Student: The target is the phage tail assembly protein from Zooshikella ganghwensis.

Target sequence: MKQLFKLEYPITVNGETIEEISLRRPTVKDAKAVEQMGGGEIEFSINMLACLSGIDKRSLENLDMVDFEKLGDFFEKNFRPRQQ

Starting binder: NKEIIKKMLFAVIVRVWIEITKDAIYKAENSGDPKYALTPEEIEDNKQFAKRLEKILEDFEKRIAKILAQ

Computed backbone of the complex, before any changes:
């Protein structure tokens, strides 16, 4: 199911201002696909966000640093599996 | 400073992926539920992938430690 991330600083996507990003849970397949794209750490992060949100990477490059930091907390809180 | 903050999201993403991959292996090996079933080849592939991600994270943390020591 998709999880909503509220932006502190809205961004423009295709001429529209968005105030939240909808992210689906990552899978192992997603992780392998993003790994194969290569690039540095920042590009890897943007590629993962694009994969999970469907938002183009150019728009995601405009994310504010505060929102980048909050996304880390969001990932840890919302996408870690439950221990079995 | 800004560059480090952006790079820290990478580390969190990789840690979460390691956990997700290990959870998939665990469920495939232990749950008995067809929705988590993986072939032996898929299980081995996931184990090798998790090891690659662990190496990536280790190398990243060494680079960050080097930067912070300057």
């Amino acid at each position: 199911m998709k999880q909503l991330f509220k932006l502190e600083y809205p961004i423009t996507v295709n001429g529209e201002t968005i105030e939240e990003i909808s992210l689906r849970r990552p899978t192992v397949k997603d992780a392998k696909a993003v790994e194969q794209m290569g690039g540095g750490e920042i590009e890897f992060s943007i590629n993962m966000l694009a994969c999970l949100s469907g938002i183009d990477k150019r728009s995601l490059e405009n994310l504010d640093m505060v929102d980048f930091e909050k996304l880390g907390d969001f990932f840890e809180k919302n996408f870690r599996p439950r221990q079995q | 400073n800004k560059e480090i903050i952006k790079k820290m999201l990478f580390a969190v993403i990789v840690r979460v992926w390691i956990e997700i991959t290990k959870d998939a292996i665990y469920k495939a090996e232990n749950s008995g539920d067809p929705k988590y079933a993986l072939t032996p080849e898929e299980i081995e592939d996931n184990k090798q992938f998790a090891k690659r991600l662990e190496k990536i994270l280790e190398d990243f943390e060494k680079r960050i430690a080097k930067i912070l020591a300057q």

Every structure and binding outcome here is computed, and none is measured.

Could you help me understand how I20V+T21V+R52K affects recognition of the target? Binder Ile20 touches target Pro26, Thr21 grazes target Val28, and Arg52 forms a salt bridge with target Glu35.

Tutor: Predicted recognition improves, so this variant becomes the parent, the design to be mutated further. Val20 meets target Thr27 and Pro81, Val21 settles against target Val28, and Lys52 keeps the bridge. Compact, nonpolar valines may suit this patch, though no mutation can be credited alone.

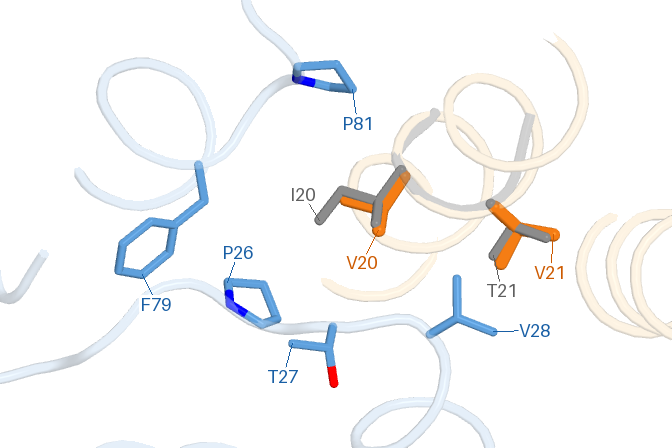
I20V+T21V near target Pro26, Thr27, Val28 and Pro81, with old side chains gray, new ones orange and target residues blue. Here and below, any dashes link polar atoms that lie close in one sampled model; the text goes by what most predictions agree on, which may be fewer bonds.

Student: Would K2R+F10L+K52H compromise the binder's hold? Lys2 touches target Met65, Phe10 lies against target Glu41 and Phe44 with a backbone hydrogen bond to Ser45, and Lys52 pairs with target Glu35.

Tutor: Yes, the predicted hold is far weaker. Arg2 keeps its partner and His52 hydrogen-bonds to target Glu35, but Leu10 retains only target Phe44. Losing both the broad ring and the salt bridge may be responsible.

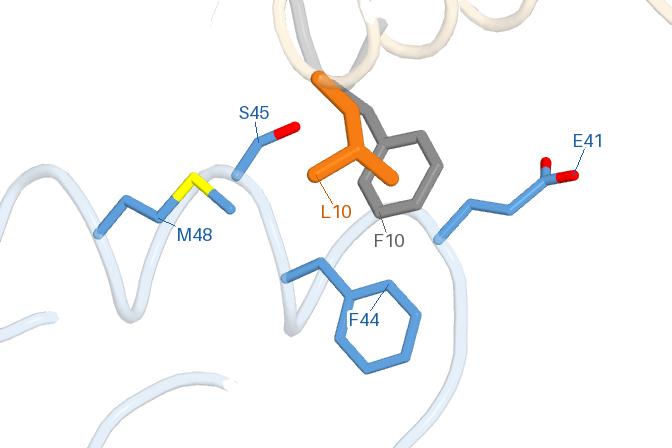
F10L beside target Glu41, Phe44 and Ser45.

Student: What does L9A+E19W+F60Y do to binding? Leu9 sits among target Ser45, Phe68 and Leu71, Glu19 pairs with target Arg80 beside Pro81, and Phe60 touches target Glu41.

Tutor: It greatly weakens predicted binding. Ala9 reaches only target Phe68, probably leaving a hydrophobic gap. Trp19 adds target Glu76 but forfeits the salt bridge, while Tyr60 keeps its contact.

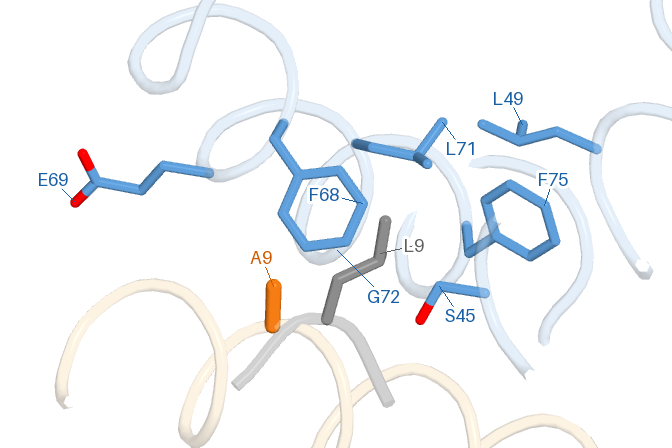
L9A among target Ser45, Phe68 and Leu71.

Student: Say whether I13Y+N46E+K52Y raises binding. Ile13 contacts target Ser45, Met48 and Phe75, Asn46 hydrogen-bonds to target Lys32, and Lys52 pairs with target Glu35.

Tutor: It doesn't; computed binding falls sharply. Tyr13 trades target Met48 for Phe44, Glu46 gains a salt bridge to target Lys32, and Tyr52 replaces its bridge with a hydrogen bond. A large ring with a polar tip may fit poorly into the mostly nonpolar site around position 13.

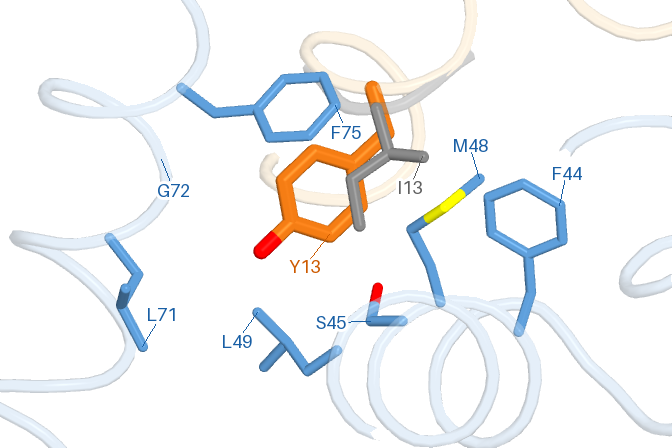
I13Y near target Phe44, Ser45, Met48 and Phe75.

Student: How does F10M+D23N affect recognition? Phe10 engages target Glu41, Phe44 and Ser45, and Asp23 touches target Pro81.

Tutor: Predicted recognition suffers badly. Met10 and Asn23 keep the same packing partners, and only the backbone hydrogen bond to target Ser45 disappears. That hardly explains so large a drop, though flexible methionine may be a poor substitute for a flat ring.

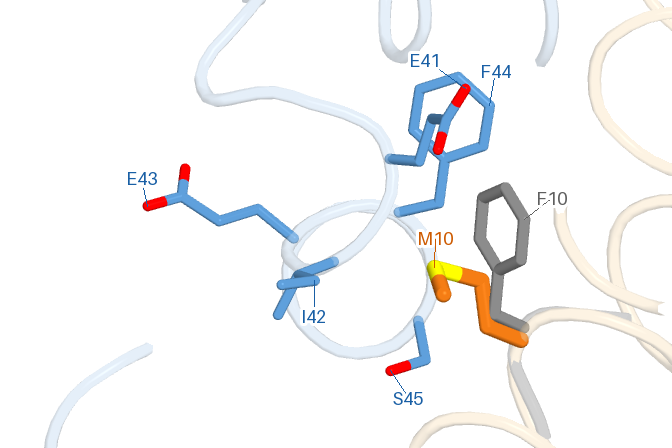
F10M beside target Glu41, Phe44 and Ser45.

Student: Would W17M+K52R loosen the hold? Trp17, on the binder's first helix, covers target Ala31, Val34, Glu35, Phe44 and Met48. Lys52, on the second, pairs with target Glu35.

Tutor: Unlikely; the hold is predicted to tighten, and this becomes the parent. Met17 contacts target Pro26, Ala31 and Met48, Arg52 keeps the bridge, and binder Ile13 regains target Phe44. A slimmer hydrophobic residue may let the helix seat better, although arginine could also contribute.

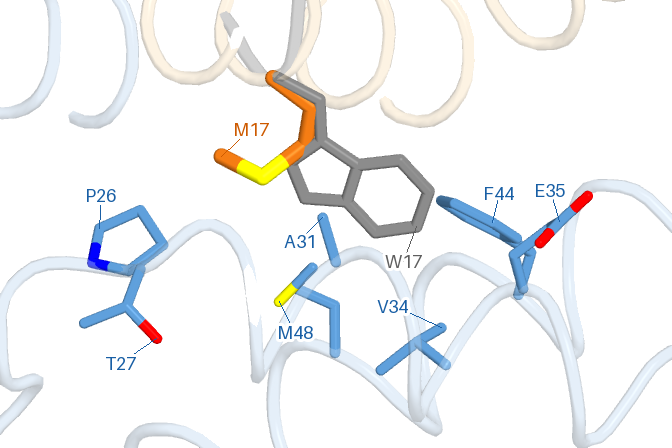
W17M among target Pro26, Ala31, Phe44 and Met48.

Student: What does K6Y+F10H+R63E do? Lys6 touches target Ile42 and Met65, Phe10 rests on target Glu41 and Phe44, and Arg63 pairs with that same glutamate.

Tutor: Modelled binding is much weaker. Tyr6 shifts to target Phe68, while His10 hydrogen-bonds to target Ile42 and Ser45 but leaves Glu41 and Phe44. Glu63 has no lasting partner, plausibly because like charges repel.

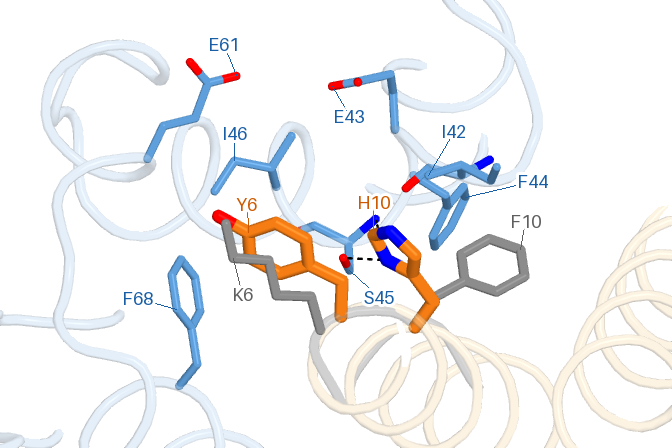
K6Y+F10H near target Ile42, Phe44, Ser45 and Phe68.

Student: Does E19D+N46Y+F49Y raise binding? Glu19 pairs with target Arg80, Asn46 hydrogen-bonds to target Lys32, and Phe49 lies across target Ala31, Lys32 and Glu35.

Tutor: No, it lowers predicted binding. Asp19 keeps the bridge, but both tyrosines reach target Val28, with Tyr46 giving up target Lys32 and Tyr49 target Glu35. The added bulk may disturb nearby packing, since binder Met17 also loses target Met48.

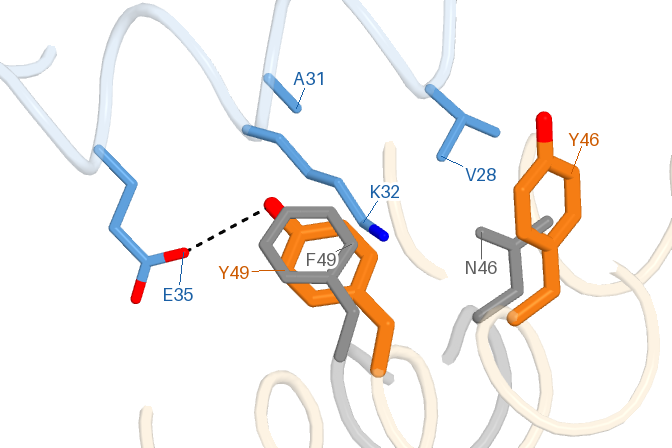
N46Y+F49Y near target Val28, Ala31, Lys32 and Glu35.

Student: I wonder how F49Y+R63Q affects recognition. Phe49 spans target Ala31, Lys32 and Glu35, and Arg63 pairs with target Glu41.

Tutor: Recognition is expected to suffer. Tyr49 hydrogen-bonds to the backbone of target Ala31 but again trades Glu35 for Val28, and Gln63 only brushes target Glu41. The new bond apparently cannot repay the lost charge pair and altered packing.

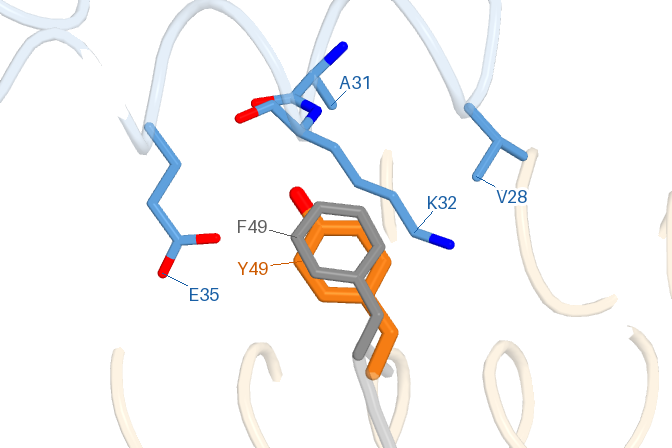
F49Y beside target Val28, Ala31, Lys32 and Glu35.

Student: Would V20Y+D45M compromise the hold? Val20 touches target Thr27 and Pro81, and binder Asp45 pairs with target Lys32.

Tutor: Yes, the modelled hold weakens. Tyr20 hydrogen-bonds to target Arg25 and spreads over Pro26 and the loop from Phe79 to Pro81, but Met45 finds no stable partner. Binder Ile5 and Lys6 lose target Met65, suggesting that bulk at one end of the helix dislodges the other.

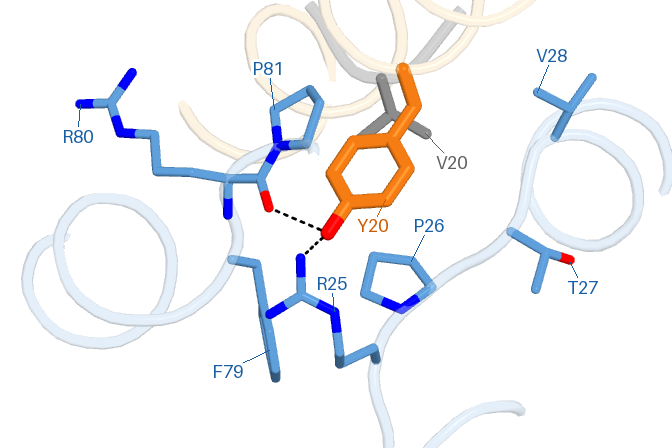
V20Y near target Arg25, Pro26, Phe79 and Pro81.

Student: What does V12S+V16I+M17L do to binding? Val12 touches target Gly72 and Glu76, Val16 target Phe75 and Phe79, and Met17 target Pro26, Ala31 and Met48.

Tutor: It strengthens predicted binding and becomes the parent. Those contacts persist, while Ser12 hydrogen-bonds to target Glu76, Ile16 adds target Glu76 and Arg80, and Leu17 adds target Phe44. Binder Arg15 also forms a salt bridge with target Glu76. Fuller packing and polar partners for that glutamate probably act together.

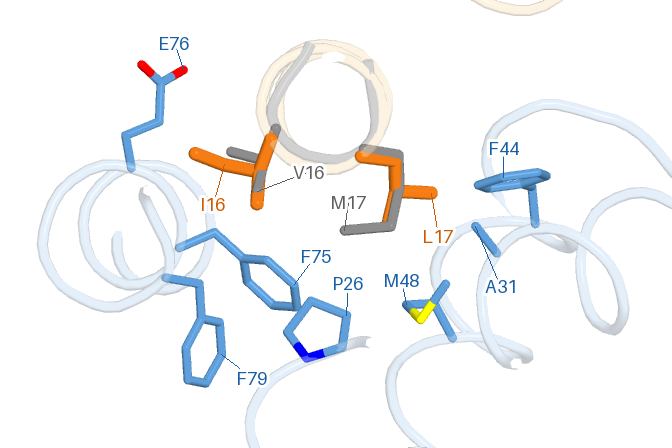
V16I+M17L among target Pro26, Phe44, Met48, Phe75 and Phe79.

Student: Say whether L9F+F10T+V20A raises binding. Leu9 contacts target Ser45, Phe68 and Leu71, Phe10 target Glu41 and Phe44, and Val20 target Thr27 and Pro81.

Tutor: It doesn't; predicted binding drops steeply. Phe9 adds target Leu49 and Gly72, but Thr10 holds only target Ser45, and Ala20 scarcely reaches the target. Shrinking those two side chains probably costs more than the new ring offers.

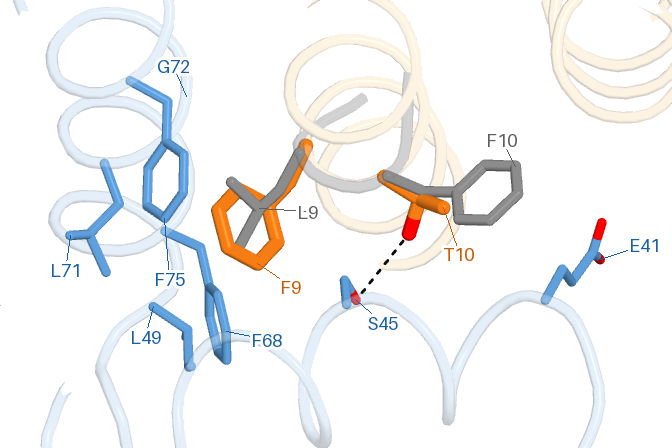
L9F+F10T near target Ser45, Leu49, Phe68 and Leu71.

Student: How would L9D+F10Y affect recognition? Leu9 nestles against target Phe68 and Leu71, and Phe10 against target Glu41 and Phe44.

Tutor: Predicted recognition suffers greatly, and the binder sits differently on the target. Asp9 touches target Met65, while Tyr10 hydrogen-bonds to target Glu41 and meets Ile42. The cost of burying a charge in leucine's hydrophobic site may drive the shift.

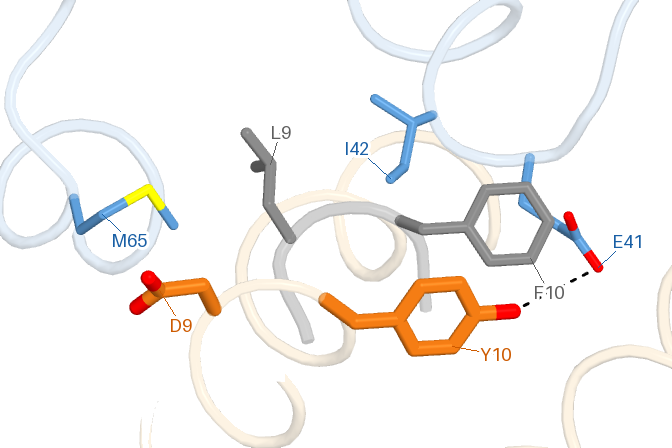
L9D+F10Y near target Glu41, Ile42 and Met65, with the old binder laid onto the new pose.

Student: Is K6S+I13T+R63Y likely to compromise the hold? Lys6 touches target Ile42 and Met65, Ile13 contacts target Ser45, Met48 and Phe75, and Arg63 pairs with target Glu41.

Tutor: Yes, the computed hold loosens. Ser6 keeps only target Met65, Thr13 touches target Phe44 and Met48 but loses Ser45 and Phe75, and Tyr63 makes no consistent contact. Reduced nonpolar surface and the missing bridge are both plausible causes.

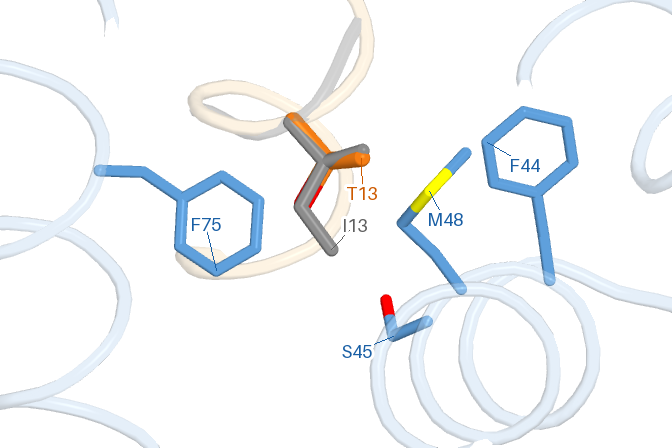
I13T among target Phe44, Ser45, Met48 and Phe75.

Student: What does E19P+V20F do? Glu19 pairs with target Arg80, and Val20 sits against target Thr27 and Pro81.

Tutor: It weakens predicted binding. Phe20 reaches target Arg25, Pro26 and Phe79 through Pro81, but Pro19 loses the bridge, and binder Ile16 loses target Phe79 and Arg80. Proline may distort the helix, and the ring may crowd its neighbour.

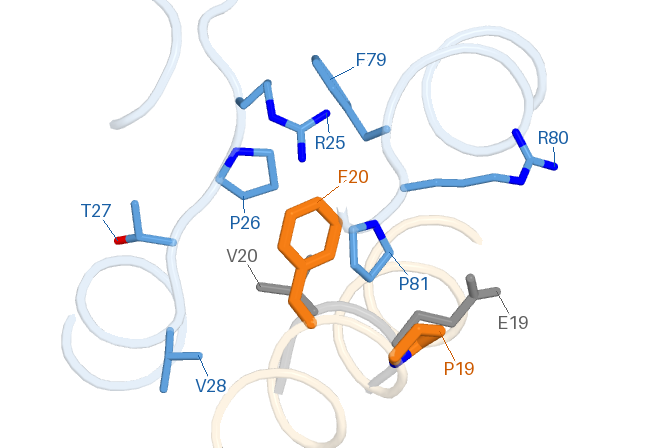
E19P+V20F near target Arg25, Pro26, Arg80 and Pro81.

Student: Does L9M+L17K+F60H raise binding? Leu9 touches target Ser45, Phe68 and Leu71, Leu17 target Pro26, Ala31, Phe44 and Met48, and Phe60 target Glu41.

Tutor: No, modelled binding is far lower. Met9 adds target Leu49, Gly72 and Phe75, and His60 keeps its contact. Lys17 hydrogen-bonds to the target backbone at Ala31 and Val34, probably too little compensation for placing a charge in a nonpolar pocket. Binder Asp45 also loses its bridge.

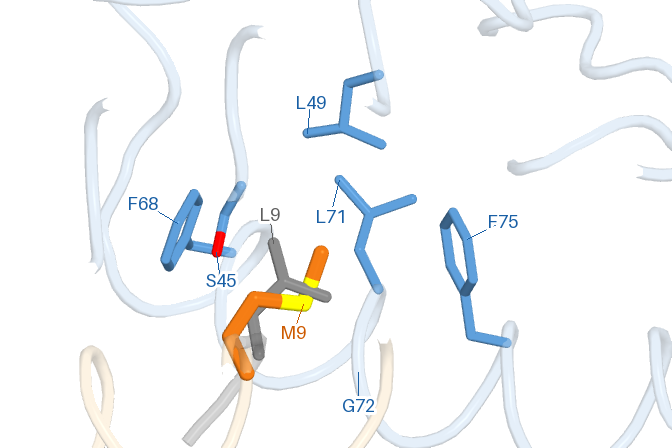
L9M among target Leu49, Phe68, Leu71 and Phe75.

Student: Could you explain the effect of K6L+L17K+R63W on recognition? Lys6 touches target Ile42 and Met65, Leu17 fills that pocket, and Arg63 pairs with target Glu41.

Tutor: Predicted recognition suffers severely. Leu6 adds target Phe68, but Lys17 keeps only target Ala31 and Met48, and Trp63 has no regular partner. Burying lysine again looks costly, with the lost bridge perhaps adding to the damage.

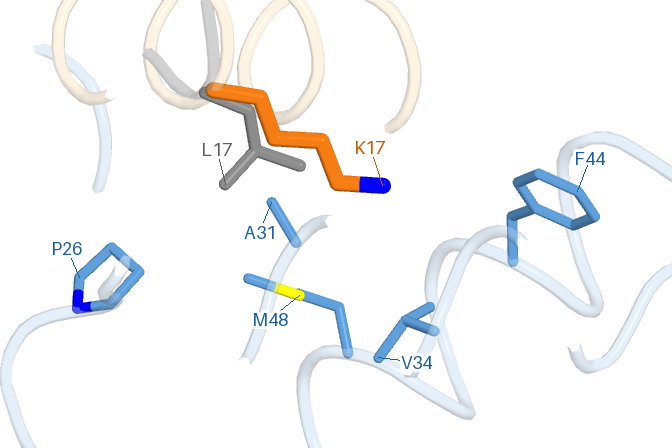
L17K near target Pro26, Ala31, Phe44 and Met48.

Student: Would L9T+I16M+F49Y loosen the hold? Leu9 contacts target Ser45, Phe68 and Leu71, Ile16 target Phe75, Glu76, Phe79 and Arg80, and Phe49 target Ala31, Lys32 and Glu35.

Tutor: Yes, the predicted loss is large. Thr9 keeps only target Phe68, hydrogen-bonding to its backbone. Met16 trades target Glu76 and Arg80 for Pro26, and Tyr49 bonds to target Ala31 but loses Glu35. Threonine may be too small and polar to replace leucine.

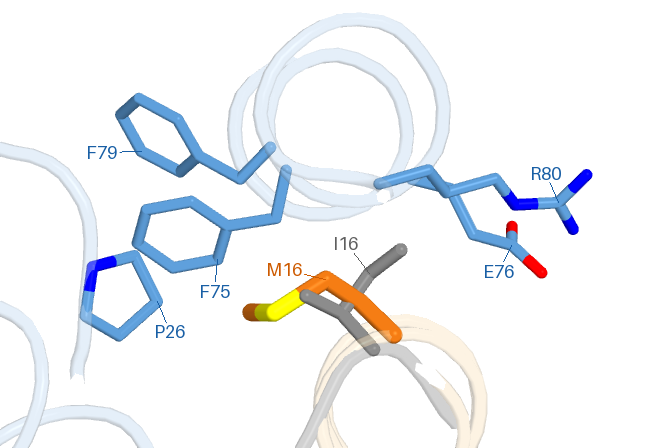
I16M near target Pro26, Phe75, Glu76 and Phe79.

Student: What does E19D+N46P do to binding? Glu19 pairs with and lies along target Arg80, and Asn46 hydrogen-bonds to target Lys32.

Tutor: It weakens computed binding. The shorter Asp19 keeps the bridge but no longer lies along target Arg80. Pro46 loses the hydrogen bond and may strain the second helix.

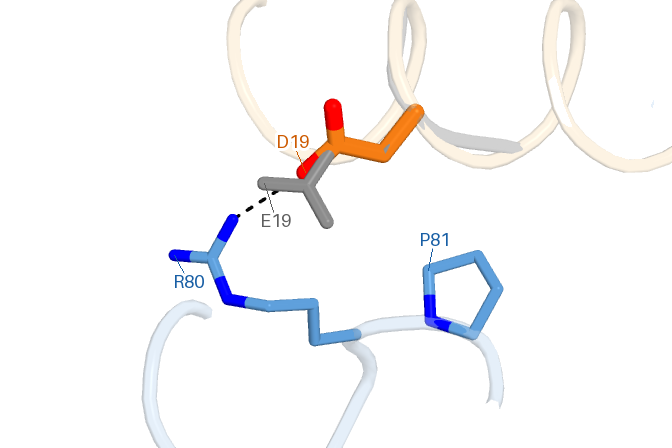
E19D beside target Arg80 and Pro81.

Student: Which design comes out best?

Tutor: The one carrying V12S+V16I+W17L+I20V+T21V, with Arg52 restored. It is predicted to bind far better than the start, with a confidently modelled interface.

Final binder: NKEIIKKMLFASIVRILIEVVKDAIYKAENSGDPKYALTPEEIEDNKQFAKRLEKILEDFEKRIAKILAQ

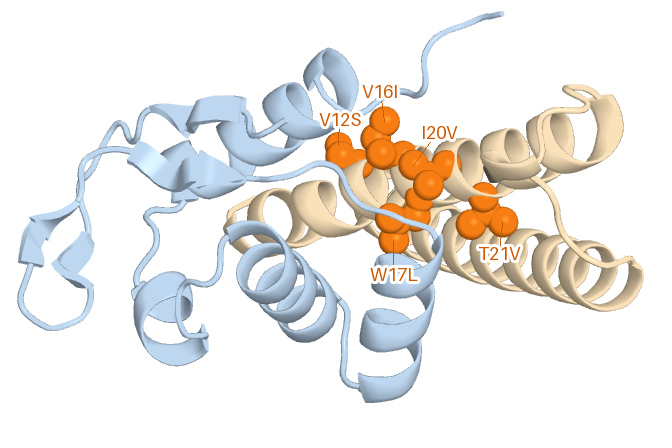
The final complex, with the target pale blue, the binder pale orange and side chains that differ from the start as orange spheres.

Student: So what does this target want from a binder?

Tutor: The mutations come in groups, so single-position preferences are inferences. The predictions favor a closely fitted hydrophobic face on the binder's first helix: Leu9 against target Phe68 and Leu71, Phe10 against target Phe44, Ile13 and Ile16 around target Phe75, and a medium-sized residue like Leu17 by target Ala31 and Met48. Compact valines suit binder positions 20 and 21, and Phe49 and Phe60 add packing from the second helix.

Around that face, they favor complementary polar partners: Ser12 and Arg15 for target Glu76, Glu19 for target Arg80, Asp45 and Asn46 for target Lys32, Arg52 for target Glu35, and Arg63 for target Glu41.

They disfavor variants that replace binder Leu9, Phe10, Ile13 or Arg63, or that put lysine at 17, an aromatic ring at 20, tyrosine at 49 or proline within a helix. Extra contacts alone are no guarantee: the favored designs refine the fit while keeping the surrounding salt bridges.